# Editing an antibody Fv against an alphaproteobacterial glutaredoxin

The site on glutaredoxin 1 from Alphaproteobacteria poses a problem of mixed chemistry. Its helices and loops place nonpolar side chains beside charged ones, so a binder must cover the former without leaving the latter buried and unpaired.

Target sequence: MYDIYTRPNCVWCVRAKDLLSRKGIKFNDLDITNDDLRNDLKSKAPGIKTIPQIFMNGKRIGDYNDLVEHLKITNKI

Starting antibody Fv: VH: EVQLQQSGPELEKPGASVKISCKASGYTITDYAMNWVKQSNGKSLEWIGNIYPSINYKSYNQKFKGRATLTVDKSSSTAYMQLKSLTSEDSAVYYCARLPHTSPQPDYWGQGTTLTVSS VL: DIQMTQSPASLSASVGETVTITCRASKNIDNHLAWYQQKQGKSPQLLVYNAKNLAEGVPSRFSGSGSGTQFSLKINSLQPEDFGSYYCQHEYDSTLTFGGGTKLEIK

Predicted structure:
């Protein structure tokens, strides 16, 4: 299960969601304007300051570029 | 081969509307995002907006919100950018550009469409 | 809106030289900064995304750096094909503002 931590008005967040959607991959959109989700992200990725951040089954994949590389390695793209 | 073929030059008067087309061949137009860019005086670049058909999402530069409309017609494999309430400041070259899945860079650009707005 | 201040506006250099173009954002844009190259009569082409990542097919003599509000594009050992115009653009929000451009001319 993919989780994407996002913010409003985020170009790369839209691109990440579009990429997963076009490949039929389900994901959760975790908007960090919710303080609980923002704190959850800080706990899971301390020191990381950029959005989006993508996780698969709780394991951090990284940003958009890391998602692309991950999907290439797993033969999903 | 992927190709984006834009409509020809447009000449319009202030207050009119224009609709620029971008015909895609070599791929299914609804599978990729389409971006639109304005270039004034051969140097000033402005992003007009983008359309993401897969997630039913459109986003516009605030300067163009309310005046620009982006659409995609799957049956004709054509993307459109409509711009209304034209002024002389809209005189520019307009580009469509496809965004690939595996890279954030546009991989194919249309040839550009020159719009001239004069009284 | 986020303003992008690009400098210099023009630059003359010889083949083999190293040049640096800078771009400053009016607010923190994280790493969401792209660099484009545009040759005369051609459409723009992406060089760098997310501040530091080279686009596919871009020679390694190009490098991007920076985060937050201050960014640079460095071109080592200029080649004849590198002359043209360069633009930064933020991709932080939907305003997607470009810098004013830098024209790189042969000396």
């Amino acid at each position: 299960m993919y989780d994407i931590y996002t913010r409003p008005n985020c170009v790369w967040c839209v691109r990440a969601k579009d990429l997963l959607s076009r490949k039929g991959i389900k994901f959760n959109d975790l908007d960090i304007t919710n303080d609980d989700l923002r704190n959850d992200l800080k706990s899971k990725a301390p020191g990381i300051k950029t959005i989006p951040q993508i996780f698969m089954n709780g394991k951090r994949i990284g940003d958009y570029n890391d998602l692309v590389e991950h999907l290439k390695i797993t033969n999903k793209i | 081969e992927v190709q984006l073929q834009q409509s020809g030059p447009e000449l319009e008067k202030p207050g009119a509307s224009v609709k620029i087309s971008c015909k895609a061949s070599g791929y299914t137009i609804t599978d990729y995002a389409m971006n639109w860019v304005k270039q004034s005086n051969g140097k000033s670049l402005e992003w007009i907006g983008n359309i993401y058909p897969s997630i039913n999402y459109k986003s516009y530069n605030q300067k163009f919100k309310g005046r620009a409309t982006l659409t995609v017609d799957k049956s004709s494999s054509t993307a459109y950018m409509q711009l209304k309430s034209l002024t002389s400041e809209d005189s520019a070259v307009y580009y469509c550009a496809r965004l690939p899945h595996t890279s954030p860079q546009p991989d194919y650009w249309g040839q550009g469409t020159t719009l001239t707005v004069s009284s | 809106d986020i303003q992008m201040t690009q400098s210099p506006a023009s630059l003359s250099a010889s083949v083999g030289e190293t040049v640096t173009i800078t771009c400053r954002a009016s607010k923190n844009i994280d790493n969401h900064l792209a660099w484009y190259q545009q040759k005369q009569g051609k459409s723009p082409q992406l060089l760098v995304y997310n501040a530091k990542n080279l686009a596919e097919g871009v020679p390694s003599r190009f490098s991007g750096s920076g985060s937050g509000t201050q960014f640079s594009l460095k071109i080592n050992s200029l080649q004849p094909e590198d002359f043209g115009s360069y633009y930064c653009q933020h991709e932080y929000d939907s305003t997607l503002t470009f810098g004013g451009g830098t024209k790189l001319e042969i000396k």

All structures and effects on binding are computed, not measured. Numbering is sequential along each chain rather than by an antibody scheme. Each trial is compared with the parent, the best design so far. The first parent is the starting Fv, which has no reliable position on the target.

## Heavy-chain S54W, light-chain Y49I

The S54W/Y49I variant is predicted to bind less tightly than the parent. One edit adds a bulky indole to CDR-H2, and the other removes an aromatic ring from the light-chain framework. Neither design docks reliably, so contacts cannot explain the decline.

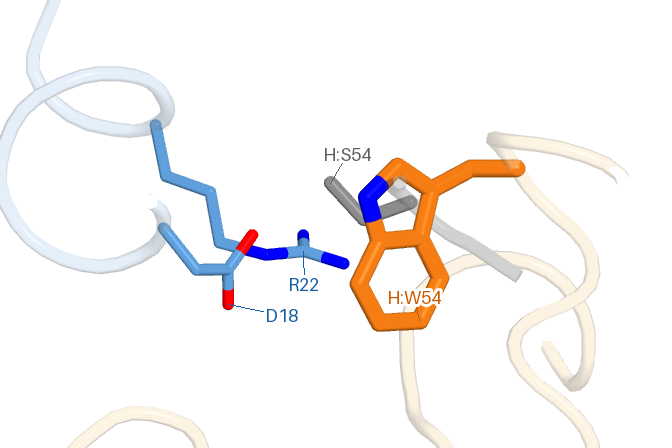
Heavy-chain S54W with target Asp18 and Arg22, the old binder overlaid on the new pose; old side chains are gray, new ones orange and target residues blue. Throughout, dashed lines are the polar contacts of just the one model drawn; the text goes by what most predictions agree on, which may be fewer bonds.

## Heavy-chain T102L, light-chain E91V

One would expect T102L/E91V to bind about as tightly as the parent. Both CDR3 loops become more hydrophobic, but no dependable interface emerges, and the edits are dropped.

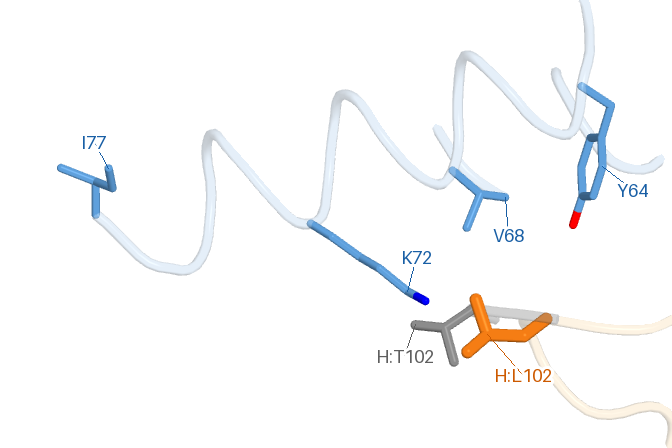
Heavy-chain T102L with target Tyr64, Val68, Lys72 and Ile77.

## Heavy-chain I55N/H101M

The I55N/H101M pair appears unfavorable to modelled binding. CDR-H2 trades a hydrocarbon for an amide, and CDR-H3 an imidazole for a flexible thioether. With placement still uncertain, the cause is unclear.

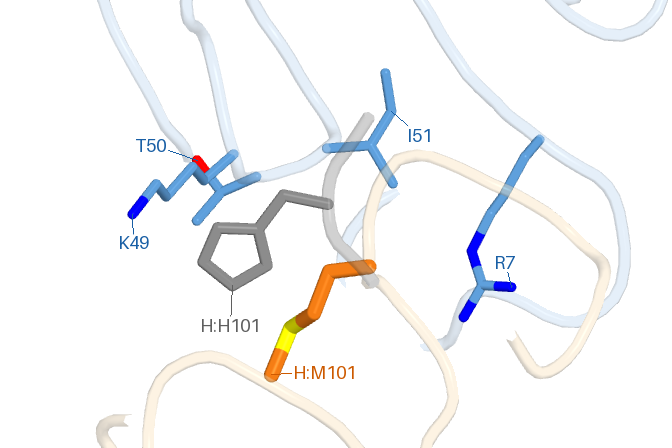
Heavy-chain H101M with target Arg7, Lys49, Thr50 and Ile51, the old binder overlaid on the new pose.

## Light-chain H32Y/L96N

For H32Y/L96N, the prediction is essentially unchanged affinity. A larger ring in CDR-L1 and a polar group in CDR-L3 leave the docking unresolved. The starting Fv remains the parent.

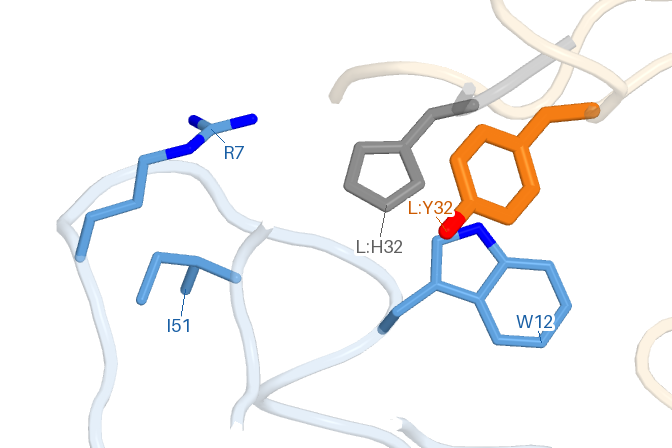
Light-chain H32Y with target Arg7, Trp12 and Ile51.

## Heavy-chain I55F, light-chain S94N

Introduced into the parent, I55F/S94N tightens predicted binding, and a defined complex appears. Heavy-chain Phe55 in CDR-H2 lies against target Lys17, Asp18 and Ser21, while light-chain Asn94 in CDR-L3 meets target Asn9. The ring may cover the aliphatic portions of those helical side chains, and the amide suits a polar loop. Their contributions cannot be separated, and both are carried forward.

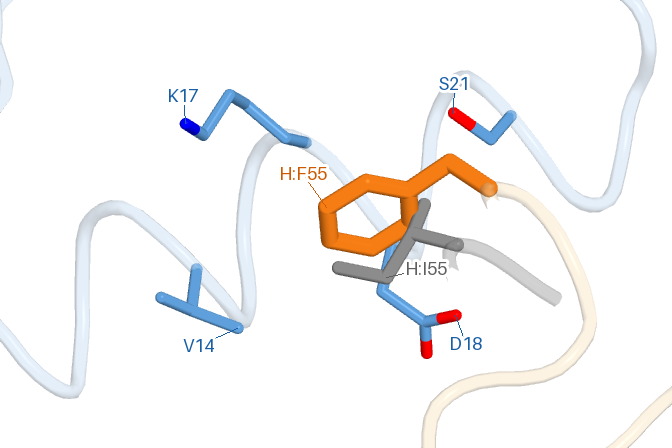
Heavy-chain I55F with target Val14, Lys17, Asp18 and Ser21.

## Heavy-chain F55A/H101T

F55A/H101T is a large computed regression from the parent. It removes both the ring lying along the target helix and CDR-H3 His101, which contacts and hydrogen-bonds to target Arg22. The variant no longer docks reliably, perhaps because the smaller side chains cannot support this arrangement.

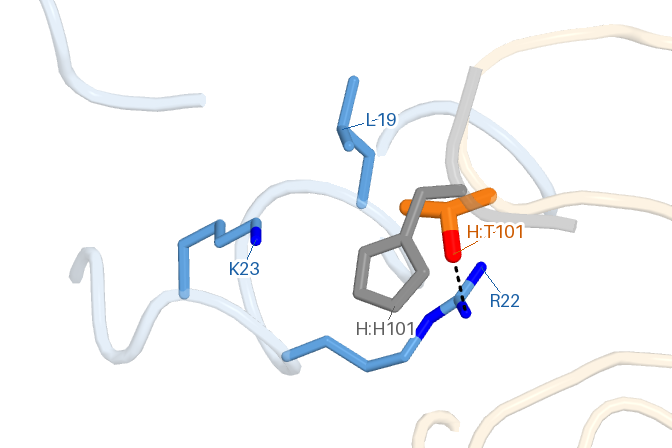
Heavy-chain H101T with target Leu19, Arg22 and Lys23.

## Heavy-chain F55N/P104V

The F55N/P104V variant should, by prediction, bind far less tightly than the parent. Asparagine offers less nonpolar surface to target Lys17, Asp18 and Ser21, and valine replaces a CDR-H3 proline that rests on target Trp12. Altered packing or loop shape could explain why the complex becomes uncertain.

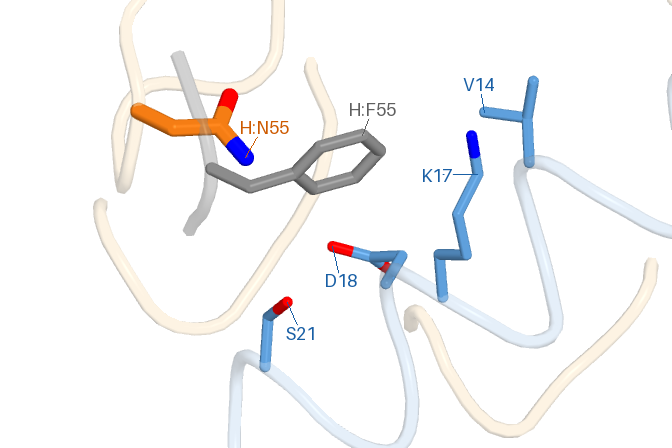
Heavy-chain F55N with target Val14, Lys17, Asp18 and Ser21, overlaid on the parent's pose.

## Heavy-chain D31S/A33I, light-chain N50H/L96I

One would expect D31S/A33I/N50H/L96I to bind much more weakly. In the parent, heavy-chain Asp31 only grazes target Arg22, and light-chain Leu96 grazes target Val11. The other edited positions make no consistent contact. These sparse interactions do not explain why reliable docking disappears.

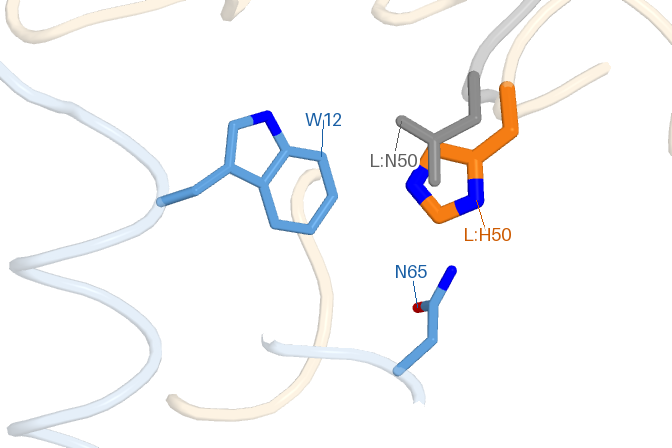
Light-chain N50H with target Trp12 and Asn65, overlaid on the parent's pose.

## Heavy-chain D31W/P104M

D31W/P104M appears strongly unfavorable to modelled binding and leaves no settled pose. Tryptophan replaces a small acidic CDR-H1 residue near target Arg22, and methionine replaces the rigid proline against target Trp12. Either side chain may be too large for its surroundings.

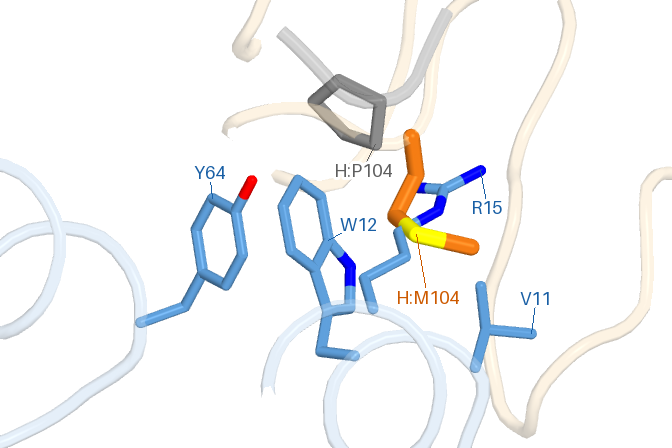
Heavy-chain P104M with target Val11, Trp12, Arg15 and Tyr64, overlaid on the parent's pose.

## Heavy-chain Y57F, light-chain N94F

For Y57F/N94F, the prediction is a large loss of affinity, with docking unresolved. Heavy-chain Tyr57 in CDR-H2 lies on target Val14, and phenylalanine keeps its ring but not its hydroxyl. The light-chain edit is more drastic, replacing the amide beside target Asn9 with a bulky hydrophobe. That makes it a plausible cause, although it is not tested alone.

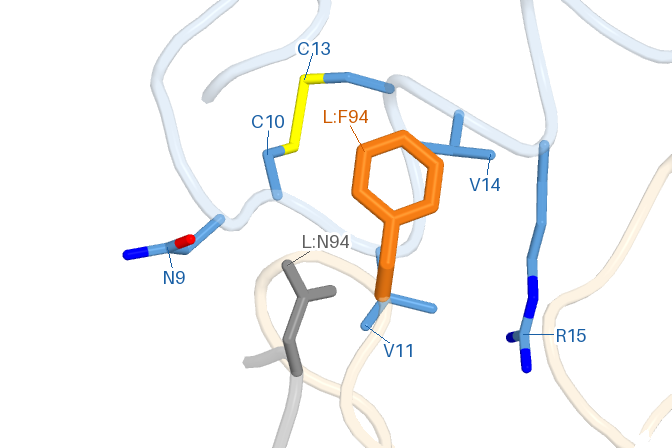
Light-chain N94F with target Asn9, Cys10, Val11, Cys13, Val14 and Arg15, overlaid on the parent's pose.

## Heavy-chain F55A/H101T/S103P/P104S

Built into the parent, F55A/H101T/S103P/P104S greatly tightens predicted binding and shifts the pose. Whereas His101 engages target Arg22, Thr101 keeps a hydrogen bond there, reaches target Leu19 and bonds through its backbone to target Tyr64. Ser104 retains the proline's contact with target Trp12 and adds packing and a backbone hydrogen bond to target Arg15. Position 103 makes no consistent contact before or after.

Ala55 only brushes target Asp18 and Ser21, but heavy-chain Tyr57 now extends over target Lys17 and Asp18. Light-chain Glu91 gains packing against target Trp12, while heavy-chain Ser54 loses a hydrogen bond to target Asp18.

Because F55A/H101T alone is strongly unfavorable in the same parent, S103P/P104S accounts for the reversal. Moving the proline probably reshapes CDR-H3 to suit the smaller side chains. All four edits are carried forward.

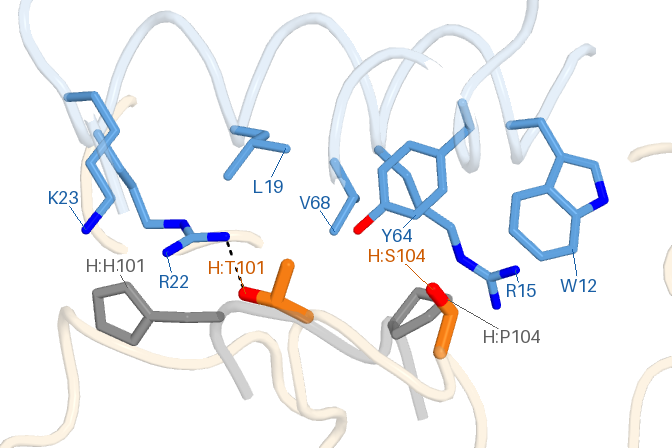
Heavy-chain H101T and P104S with target Trp12, Arg15, Leu19, Arg22, Lys23, Tyr64 and Val68.

## Heavy-chain Q105V, light-chain H32T

Q105V/H32T is a steep computed step down from the parent, with no dependable placement. Light-chain His32 rests against target Trp12, and threonine may be too short to replace its ring. Heavy-chain Gln105 has no consistent target contact, although a branched residue there could disturb CDR-H3.

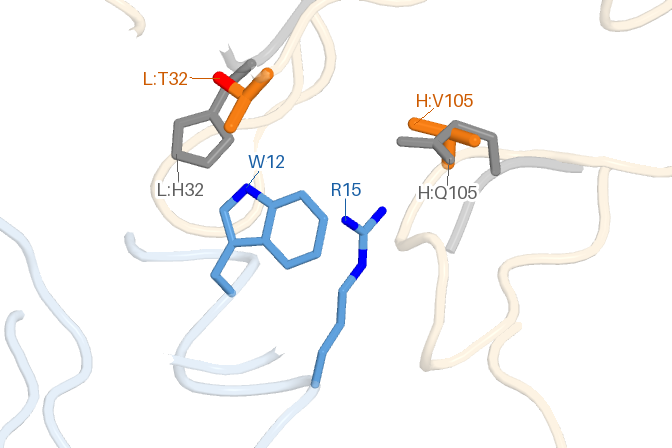
Light-chain H32T and heavy-chain Q105V with target Trp12 and Arg15, overlaid on the parent's pose.

## Heavy-chain Y57D, light-chain H32I

The Y57D/H32I variant is expected to bind far less tightly, and its position becomes uncertain. Heavy-chain Tyr57 spans target Val14, Lys17 and Asp18. Aspartate gives up that broad surface and may be repelled by target Asp18. The light-chain edit again removes the ring beside target Trp12, so either change could be responsible.

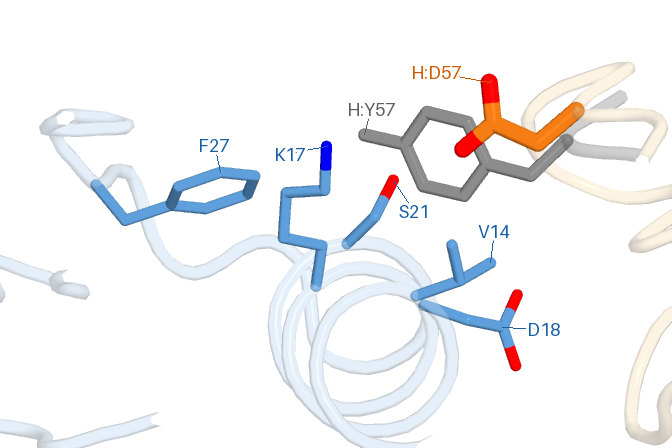
Heavy-chain Y57D with target Val14, Lys17, Asp18, Ser21 and Phe27, overlaid on the parent's pose.

## Heavy-chain N50Y/Y52E

One would expect N50Y/Y52E to bind much more weakly, and the variant lacks a stable placement. In CDR-H2, Asn50 lightly touches target Val11 and Arg15, while Tyr52 lies against target Val14, Arg15 and Asp18. A ring at 50 may crowd the helix, and glutamate at 52 may put like charges together near target Asp18.

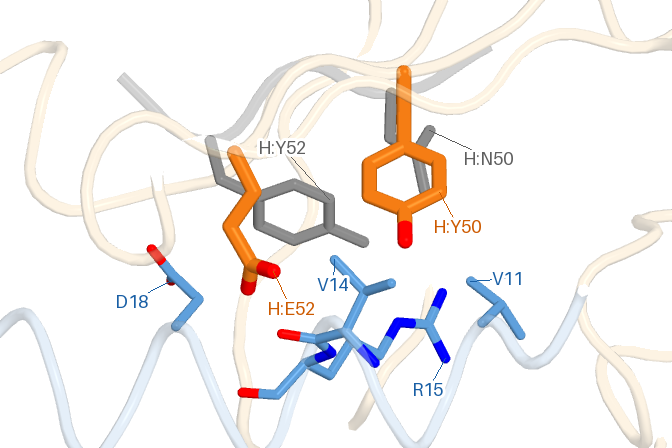
Heavy-chain Y52E and N50Y with target Val11, Val14, Arg15 and Asp18, overlaid on the parent's pose.

## Heavy-chain Y57E/S104N, light-chain E91V/D93E

Y57E/S104N/E91V/D93E appears strongly detrimental to modelled binding, and no clear complex remains. The heavy-chain edits replace the ring over target Val14, Lys17 and Asp18 with an acid and enlarge the serine beside target Trp12 and Arg15. Light-chain Glu91 contacts target Trp12 and forms a salt bridge with target Arg15, which valine cannot make. Light-chain Asp93 only skims target Arg7 and Val11. No single edit can be blamed.

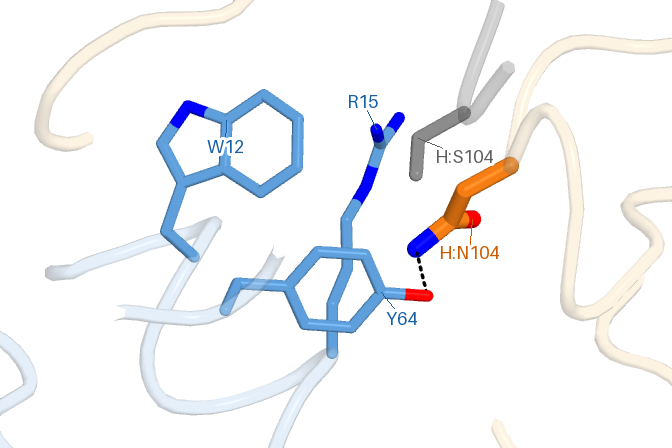
Heavy-chain S104N with target Trp12, Arg15 and Tyr64.

## Heavy-chain Y52G, light-chain L96I

For Y52G/L96I, the prediction is a gain of affinity, although both positions lose contact. Heavy-chain Gly52 merely grazes target Val14 and Asp18, and light-chain Ile96 touches target Val11 more lightly than leucine does.

Their neighbors gain instead. Heavy-chain Asn50 hydrogen-bonds to the backbone of target Val11 and packs against target Val14, and the backbone of heavy-chain Ser54 bonds to target Asp18. Removing the ring may let CDR-H2 settle closer to the helix, though neither edit is isolated. Light-chain Glu91 loses its salt bridge, and light-chain Asn94 leaves target Asn9. Both edits are carried forward.

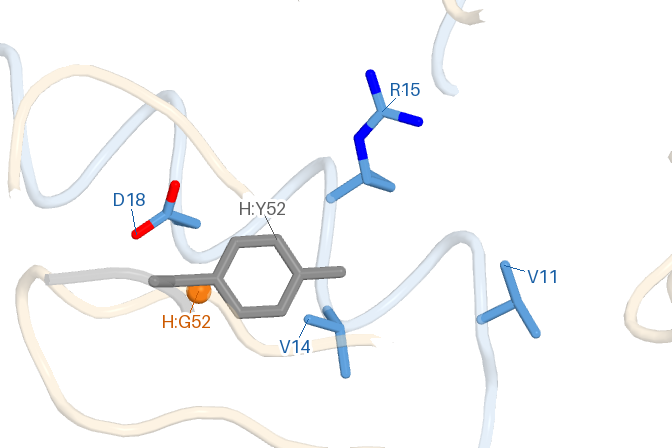
Heavy-chain Y52G with target Val11, Val14, Arg15 and Asp18.

## Heavy-chain D31W/T101V

Placed in the parent, D31W/T101V sharply loosens predicted binding and leaves docking uncertain. Thr101 packs against target Leu19 and Val68 and hydrogen-bonds to target Arg22. Valine has a similar shape but lacks the hydroxyl for that bond. Asp31 bonds to the same arginine through its backbone, which tryptophan could displace. Both edits may therefore weaken the hold on target Arg22.

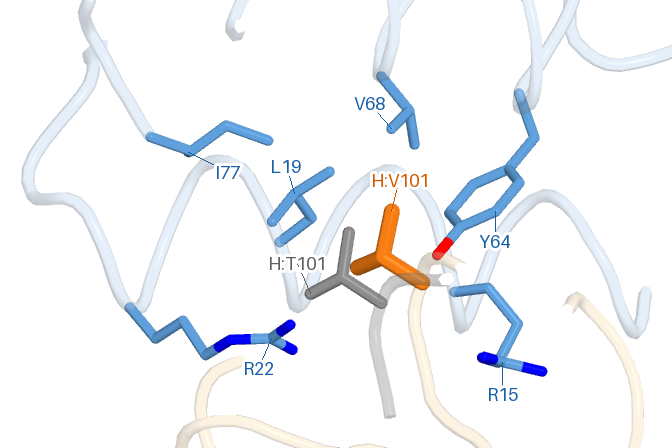
Heavy-chain T101V with target Arg15, Leu19, Arg22, Tyr64, Val68 and Ile77, overlaid on the parent's pose.

## Heavy-chain G52Y/T101H/S104P, light-chain N94L

G52Y/T101H/S104P/N94L is a large computed regression, although the variant still docks. Heavy-chain Tyr52 regains its packing on target Val14, Arg15 and Asp18, while the contacts recently gained by heavy-chain Asn50 and Ser54 vanish. Heavy-chain His101 keeps target Leu19 and Tyr64 but loses target Val68 and the hydrogen bond to Arg22. Heavy-chain Pro104 preserves serine's contacts and also packs against target Arg15.

In the parent, light-chain Asn94 hydrogen-bonds to the backbone of target Val11, Trp12 and Ile51. Leucine cannot do so and simply lies against target Arg7, Asn9 and Cys10. Light-chain Glu91 and Asp93 gain salt bridges to target Arg15 and Arg7, respectively, but these apparently do not offset the lost hydrogen bonds.

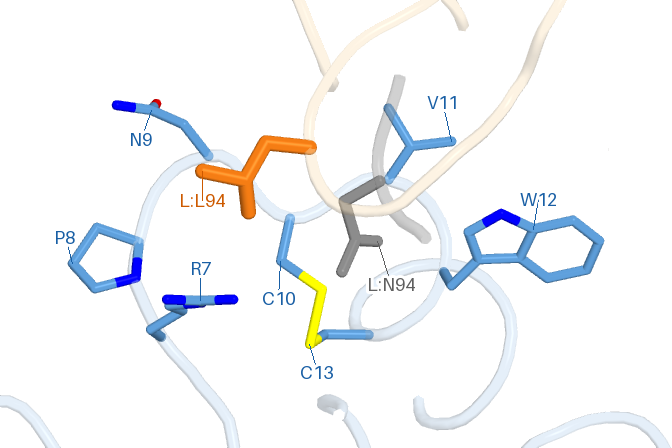
Light-chain N94L with target Arg7, Pro8, Asn9, Cys10, Val11, Trp12 and Cys13.

## The resulting design and the target's preferences

The best design carries heavy-chain Y52G/I55A/H101T/S103P/P104S and light-chain S94N/L96I. It has a well-defined modelled interface and is predicted to bind far better than the starting Fv.

Final sequence: VH: EVQLQQSGPELEKPGASVKISCKASGYTITDYAMNWVKQSNGKSLEWIGNIGPSANYKSYNQKFKGRATLTVDKSSSTAYMQLKSLTSEDSAVYYCARLPTTPSQPDYWGQGTTLTVSS VL: DIQMTQSPASLSASVGETVTITCRASKNIDNHLAWYQQKQGKSPQLLVYNAKNLAEGVPSRFSGSGSGTQFSLKINSLQPEDFGSYYCQHEYDNTITFGGGTKLEIK

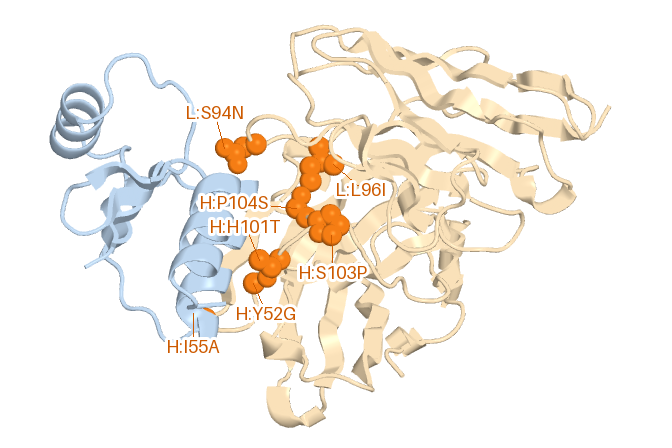
The final complex, with the target pale blue, the binder pale orange and side chains that differ from the start as orange spheres.

The predictions favor compact polar residues that hydrogen-bond to the target, supported by selective nonpolar packing. In CDR-H3, they favor threonine at 101, where its methyl group suits target Leu19 and Val68 and its hydroxyl suits Arg22. It is favored in combination with Pro103 and Ser104, the latter meeting target Trp12 and Arg15.

In CDR-H2, the preferred arrangement has small residues at 52 and 55, with Asn50 and Ser54 bonding to the target helix and the Tyr57 ring covering target Val14, Lys17 and Asp18. On the light chain, the predictions favor an amide at 94 to bond with exposed target backbone. They also favor keeping His32 and Glu91, both seen packing against target Trp12.

Combinations to avoid include those that put acids at heavy-chain 52 or 57, tryptophan at heavy-chain 31, valine at heavy-chain 101 or hydrophobes at light-chain 94. Added bulk and extra salt bridges do not by themselves signal better predicted binding. Because every trial combines edits, these preferences apply most securely to the combinations modelled.